An exposed phenylalanine, set on a helix with lysines and arginines nearby, marks the binding site on our target, a restriction system protein from Burkholderiales. Facing it is a helical minibinder of 74 residues. Every structure here is predicted, and every outcome comes from comparing computed interfaces rather than from measurement.

Target: MTKPLSKSHLLASKVMYAAMSILRDGGKTMKAADILEAIPAHVPLDAWALEEIESNGSPRWRMYVQFFSVDAVKSGYLLKSKGVWSLTLTGEEALALGANGFFSKAREGYRIWKKEQINTSKSSGKEKSDDGNVVQEPPEEQFERLRKDVNSTLVAEILERIKTNSWQFFERLVVELLLAMGYGGTGGQGLALQQGSDGGVDGFIHQDKLGLDIIYLQAKRWTNQTVGRPDIQQFVGALAGRQANRGVFITTSKFSQEAREYVKALQVRVILMDGERLAQLMIEHGVGVSIWKSYELKRIDSDFFSEE

Starting binder: RSAREEVFEILEDNNVFDLIENAEDEDDIAFTFYDYFMDFFDDDEDDGGGDEYIDVALDFYNQLLFGFDFFDFR

Here is the predicted structure of the unmutated complex.
Amino acid sequence: MTKPLSKSHLLASKVMYAAMSILRDGGKTMKAADILEAIPAHVPLDAWALEEIESNGSPRWRMYVQFFSVDAVKSGYLLKSKGVWSLTLTGEEALALGANGFFSKAREGYRIWKKEQINTSKSSGKEKSDDGNVVQEPPEEQFERLRKDVNSTLVAEILERIKTNSWQFFERLVVELLLAMGYGGTGGQGLALQQGSDGGVDGFIHQDKLGLDIIYLQAKRWTNQTVGRPDIQQFVGALAGRQANRGVFITTSKFSQEAREYVKALQVRVILMDGERLAQLMIEHGVGVSIWKSYELKRIDSDFFSEE
Amino acid sequence: RSAREEVFEILEDNNVFDLIENAEDEDDIAFTFYDYFMDFFDDDEDDGGGDEYIDVALDFYNQLLFGFDFFDFR
Repeated sequence: MTKPLSKSHLLASKVMYAAMSILRDGGKTMKAADILEAIPAHVPLDAWALEEIESNGSPRWRMYVQFFSVDAVKSGYLLKSKGVWSLTLTGEEALALGANGFFSKAREGYRIWKKEQINTSKSSGKEKSDDGNVVQEPPEEQFERLRKDVNSTLVAEILERIKTNSWQFFERLVVELLLAMGYGGTGGQGLALQQGSDGGVDGFIHQDKLGLDIIYLQAKRWTNQTVGRPDIQQFVGALAGRQANRGVFITTSKFSQEAREYVKALQVRVILMDGERLAQLMIEHGVGVSIWKSYELKRIDSDFFSEE
Repeated sequence: RSAREEVFEILEDNNVFDLIENAEDEDDIAFTFYDYFMDFFDDDEDDGGGDEYIDVALDFYNQLLFGFDFFDFR
């Protein structure tokens, strides 16, 4: 006779089993979003399971699926790739155990995986060259290092150009970058950004047509001023005043360690994007930059040279 | 002291926030976070003491996930 599962584990077992069953019945490969959307029709969810853990946050049951799915992945029952979930053969077989059996087996599999990881790490040697000479990098690694070096120089140049351009330019830059990253939908209708009272950009990013997924954004073009904890505290206050629970603070400068530490402890979800990260995103998404040169690395076509 | 303070101290003392900066995908974030809390939530003697901490841990996890998803939105 086994002890009953805790309230949290009982919920986790029910919603995980529903998720895996939906995945099995949907052809064993489905978008995670479609699985999550289908779960409420397959398992009774009381008020406690439906409660949002924070204002405008996800319901408890949805977070439990995301969190406890780790056990299924590490047990070899579930594969995840780019938002798509795939049920494995052993995962499908484990569903015969029922909700509690599947949950317990998945947790056991995670513990076995973790135990093997510790043993492998303990027996693993160090990966240093020991021939006493400077080790020449493989050509592929040399290319990557040089690419990073070129990009680092480009980051610095981008930041200097941002700082010397107008406020109107900075506003357009922020909008263009967010659109290139995929925010704001077709034509930028999900972006409600404007010039802020202190010469920055502030406003909202809406990720759906109903405006229910709202991110408050503030961007400051600062030349030599490090963003400190008081600046972030003011931003968090503005979030509260707008009844927003998610925020992104962008600067062309840097954040102090105190500002970064302050954000870590908040219940409010705040992302800090410094100038280096801003410029890296511009390069990644082709904003303010263009392709100068392209290089291709080729390898042997083994089939061409096969004797059979 | 509160569950939130205890969870935060675990995350800070183990540099979890810094480890997650190098995450390649959402699963790496979930794995790193879960790794530090598994024994905390999964006591064989199950006295019901872990339920409060699960919600708090998930609040921190969701915050970290929001940061990751924002940069990799597509």

That phenylalanine is the target's F67, and the binder's third and fourth helices both lean on it. Each variant is compared with the working design, the best so far, which at first is the starting binder.

Q: What happens if we combine D42E in a loop with L58F and F66V in helix 4?

A: The variant is expected to be a weaker binder. Before the change, L58 fits against the target's I53, M63, Y64 and F67, F66 covers its I215, R246, R269 and I271, and D42 only grazes two arginines. The variant cannot be placed reliably. Crowding at 58 or lost surface at 66 is plausible, but we cannot separate the mutations.

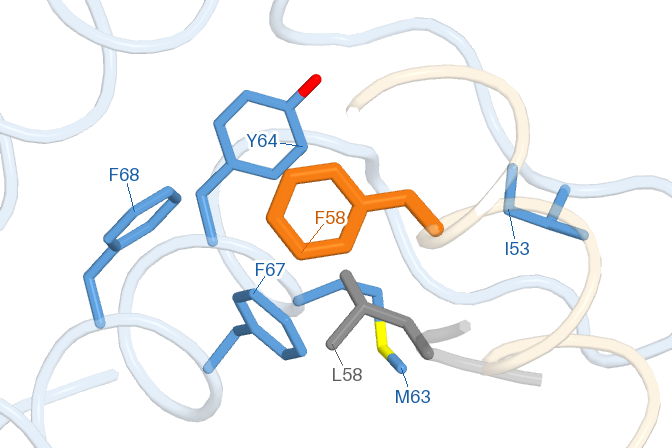
L58F beside target I53, M63, Y64, F67 and F68, with the old side chain gray, the new one orange and the target's residues blue. Only one of the repeated predictions is pictured each time, with dashes for its possible hydrogen bonds; the text follows the consensus of the predictions, so the two can differ.

Q: How about I54V, which removes one carbon from a side chain in helix 4?

A: It is predicted to impair binding. I54 rests on the target's Y64. Valine may be too short to reach that ring, though there is no dependable model of the new complex to check.

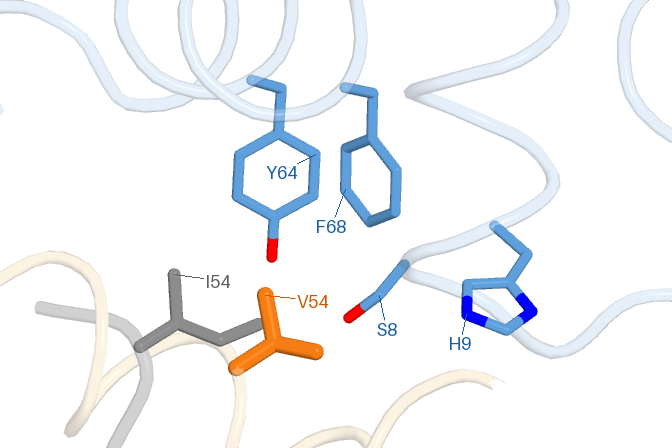
I54V near target S8, H9, Y64 and F68.

Q: What does N62D do, further along that helix?

A: The modelled interaction gets weaker. N62 lies against the target's M63 and R269, so an acid might seem a natural partner for the arginine. The new arrangement is uncertain, but a charge may be costly to shield from water beside methionine.

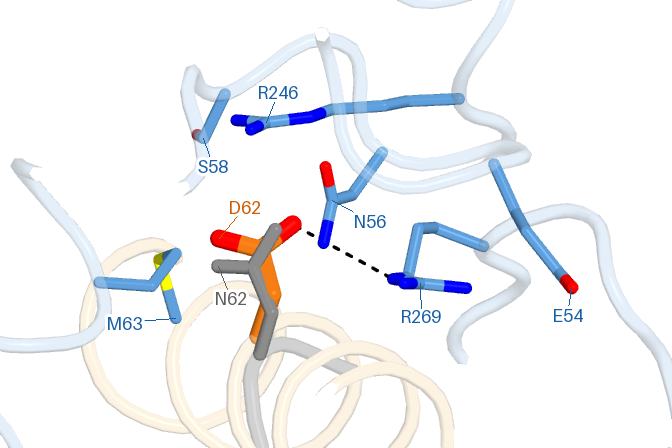
N62D among target E54, N56, M63, R246 and R269.

Q: Suppose we make F8Y in helix 1, Y34K in helix 3 and D59N in helix 4?

A: Together they are predicted to diminish binding. Y34 nestles among the target's F67, V70, D71 and Y110 and hydrogen bonds to D71 and R107, a double role that lysine would struggle to fill. However, F8 also touches target K264 and A265, and D59 forms a salt bridge with target R269. With three mutations and no trustworthy placement, the cause stays open.

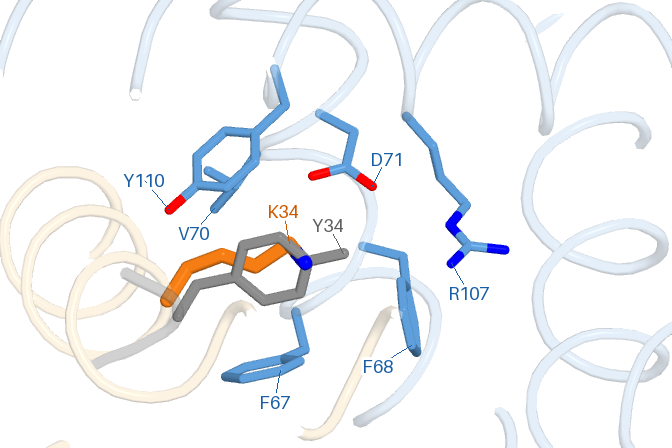
Y34K with target F67, V70, D71, R107 and Y110.

Q: What if F17H exchanges one ring for another in helix 2?

A: This is expected to be a much weaker binder. F17 lies against the target's K264, whose long hydrocarbon stem can suit a nonpolar ring. Histidine is smaller and more polar, but that contact hardly explains so large an effect, and the variant's position on the target is unresolved.

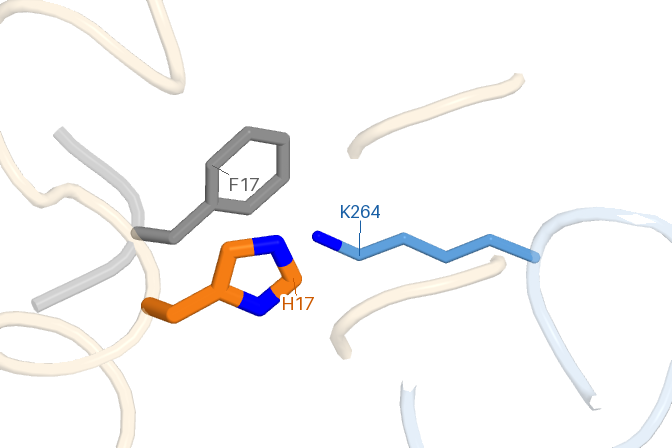
F17H next to target K264.

Q: And N22Y, also in helix 2?

A: It is predicted to improve binding, and Y22 joins the working design. Neither side chain keeps a contact with the target, so any effect is presumably indirect. Elsewhere, the binder's F37 replaces F33 and F41 against target F67, M38 reaches target R107, and D39 pairs with target K114.

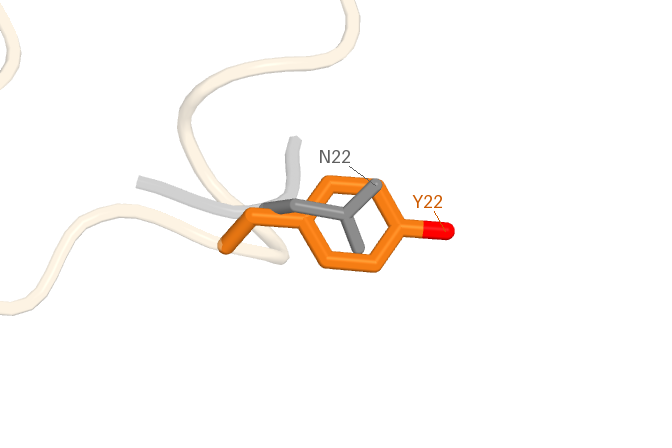
N22Y, with no target residue close enough to draw.

Q: Where do E12N in helix 1 and I54E and F60P in helix 4 take us?

A: The modelled interaction gets far weaker, with no reliable arrangement of the complex. E12 had formed a salt bridge with target K264, which F60 only brushed, while I54 lay on target Y64. Losing the bridge, putting charge into a nonpolar contact and disturbing a helix with proline could each contribute.

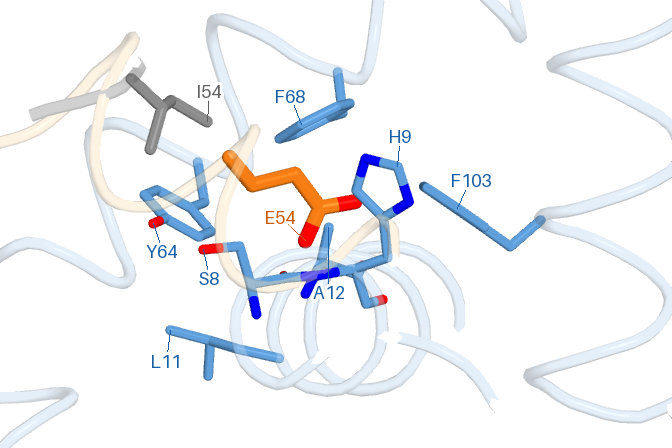
I54E, with the variant laid onto the earlier design's pose, near target S8, H9, Y64, F68 and F103.

Q: What would you expect from A30L in helix 3?

A: It is predicted to boost binding, so we keep it. Alanine scarcely reaches the target's Q66 and V70, whereas leucine settles against both and against F67, probably filling spare room. The binder's F33 returns to F67, its F31 moves from target K74 and W113 to V73, and its D27 leaves target K80.

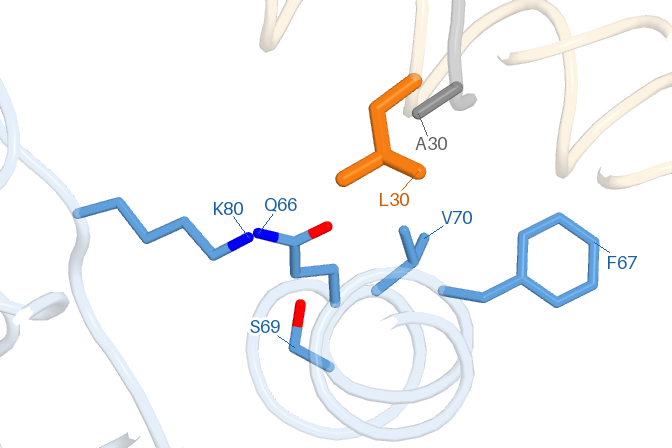
A30L beside target Q66, F67, S69, V70 and K80.

Q: How do D42E in the loop and N62L and D72Y in helix 4 fare together?

A: The variant is expected to be a stronger binder, and all three mutations enter the working design. D42 by now forms salt bridges with target R107 and R111. The longer E42 keeps the first, holds R111 through its own backbone and adds a hydrogen bond to target H9.

L62 rests against target N56 and M63, where asparagine had only glancing contacts. Y72 hardly touches the target, but it removes an acid from beside the target's E284. Longer reach, nonpolar packing and less repulsion may all help, and none is tested alone.

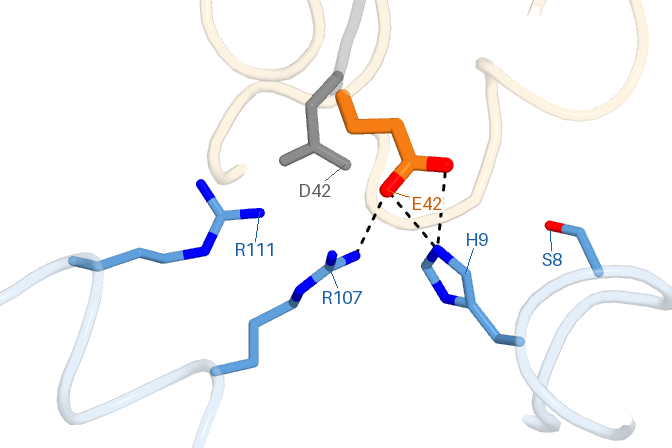
D42E with target S8, H9, R107 and R111.

Q: What follows when D46G removes a side chain from the loop?

A: Predicted binding is about the same. D46 only skims target K3, and glycine only skims target H9, R107 and R111, so there seems little to lose here. A few contacts shift elsewhere, and we retain D46.

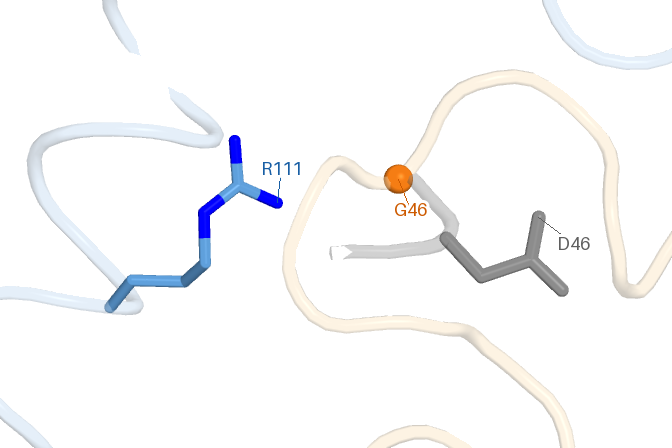
D46G near target R111, with the old binder laid onto the new pose.

Q: And its neighbour, with D47T?

A: The modelled interaction is essentially unchanged, and D47 stays. Its salt bridges to target R107 and R111 vanish, leaving threonine faintly touching target K3. Meanwhile the binder's D46 takes up R107, which suggests that acids in this loop can cover for one another.

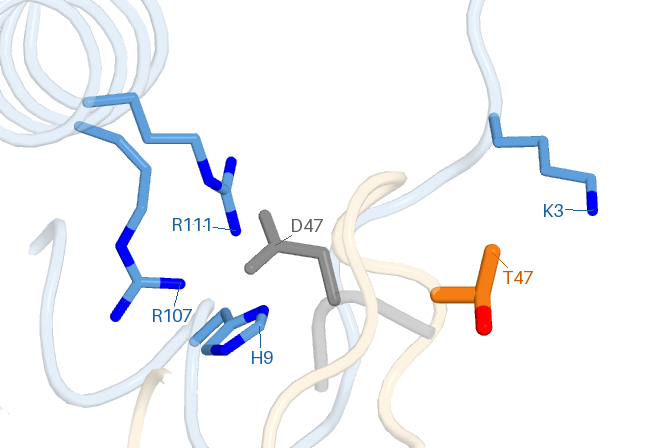
D47T among target K3, H9, R107 and R111.

Q: What does L62P do in helix 4?

A: It is predicted to impair binding severely. Proline still meets target N56 but gives up M63, and the binder's R4 and D51 lose hydrogen bonds some distance away. Proline lacks the backbone hydrogen that a helix uses, so distortion may compound the lost packing.

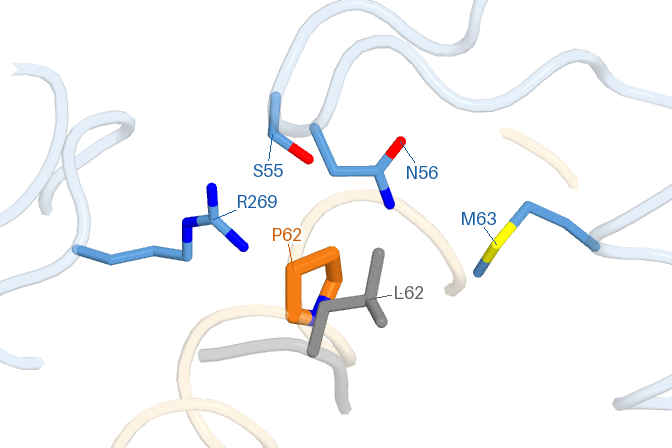
L62P beside target S55, N56, M63 and R269.

Q: One residue along, what about Q63E?

A: This variant is expected to be a weaker binder. Both side chains lie against target R269, but only glutamine hydrogen bonds to the backbone of target V263. The likely reason is that its amide can donate a hydrogen to a carbonyl, which charged glutamate cannot.

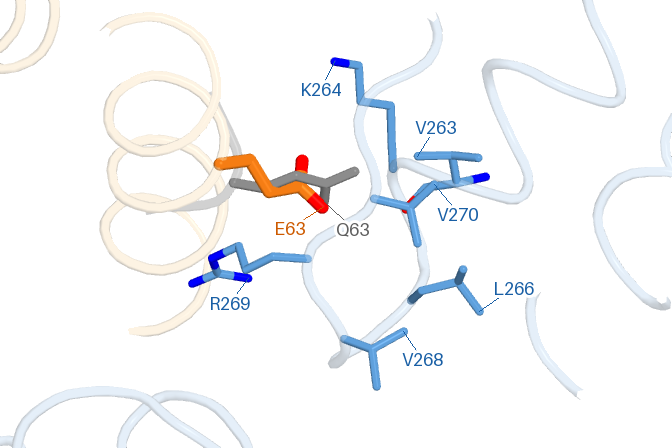
Q63E with target V263, K264, V268 and R269.

Q: How does the interface respond to D35L in helix 3?

A: The mutation is predicted to diminish binding greatly. D35 hydrogen bonds to target Y110 and forms a salt bridge with target K114. Leucine merely leans on K114, and the binder's D47 and D59 lose salt bridges too. New contacts from its D27 and F31 apparently do not compensate.

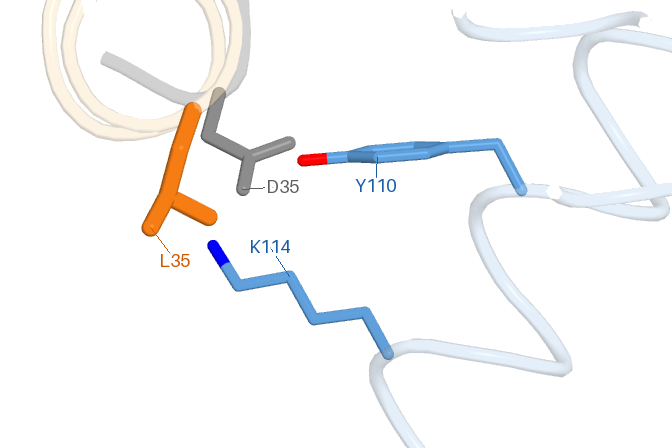
D35L near target Y110 and K114, with the old binder laid onto the new pose.

Q: What comes of F17N in helix 2, F31V in helix 3 and D47M in the loop?

A: The modelled interaction gets much weaker. Position 17 lets go of target K264, valine keeps target V70 and K74 but misses V73, and methionine forfeits the bridges to target R107 and R111. The whole binder shifts, and its R4 and F8 lose contacts. The earlier F17H result makes position 17 a suspect, without proving it responsible here.

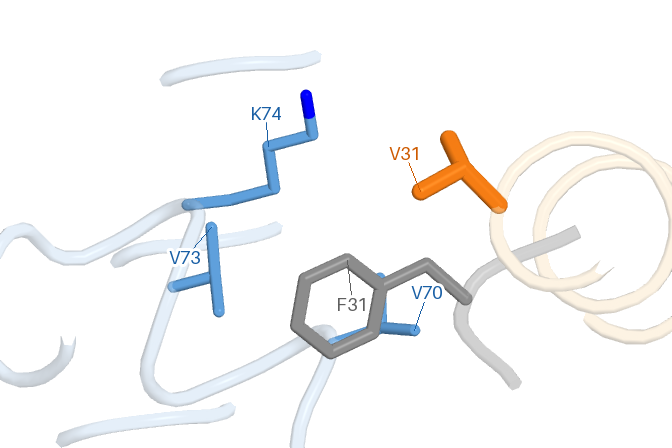
F31V beside target V70, V73 and K74.

The best design overall carries N22Y, A30L, D42E, N62L and D72Y. It is expected to be a far stronger binder than the start, and its interface is modelled with confidence.

Final binder: RSAREEVFEILEDNNVFDLIEYAEDEDDILFTFYDYFMDFFEDDEDDGGGDEYIDVALDFYLQLLFGFDFFYFR

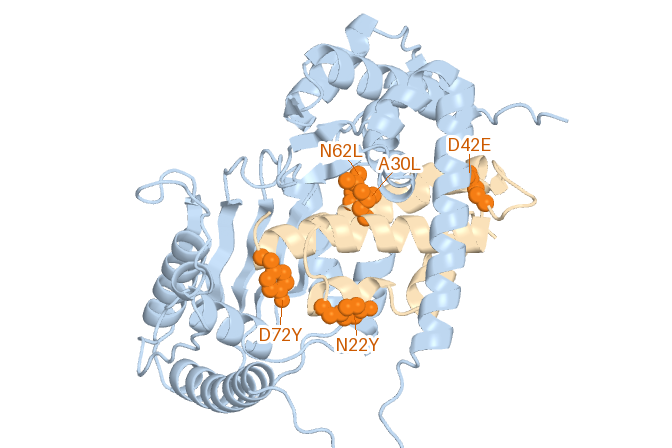
The final complex, with the target pale blue, the binder pale orange and side chains that differ from the start as orange spheres.

So what does this target want? The predictions favor nonpolar cover around its F67, supplied by the binder's L30, Y34, F37, I54 and L58, with L62 on nearby target M63. The binder's F66, F70 and F71 cover a second patch around target I271, though none is tested alone. Phenylalanine is preferred at binder position 17, and tyrosine at 22 for reasons the contacts leave unclear.

Among the binder's polar positions, the predictions favor an acid at 35 for target Y110 and K114, a hydrogen bond donor at 63, and an acidic loop facing target R107 and R111, where either D46 or D47 can be spared. They argue against shortening I54, placing an acid at 62 or 63, and putting proline into helix 4.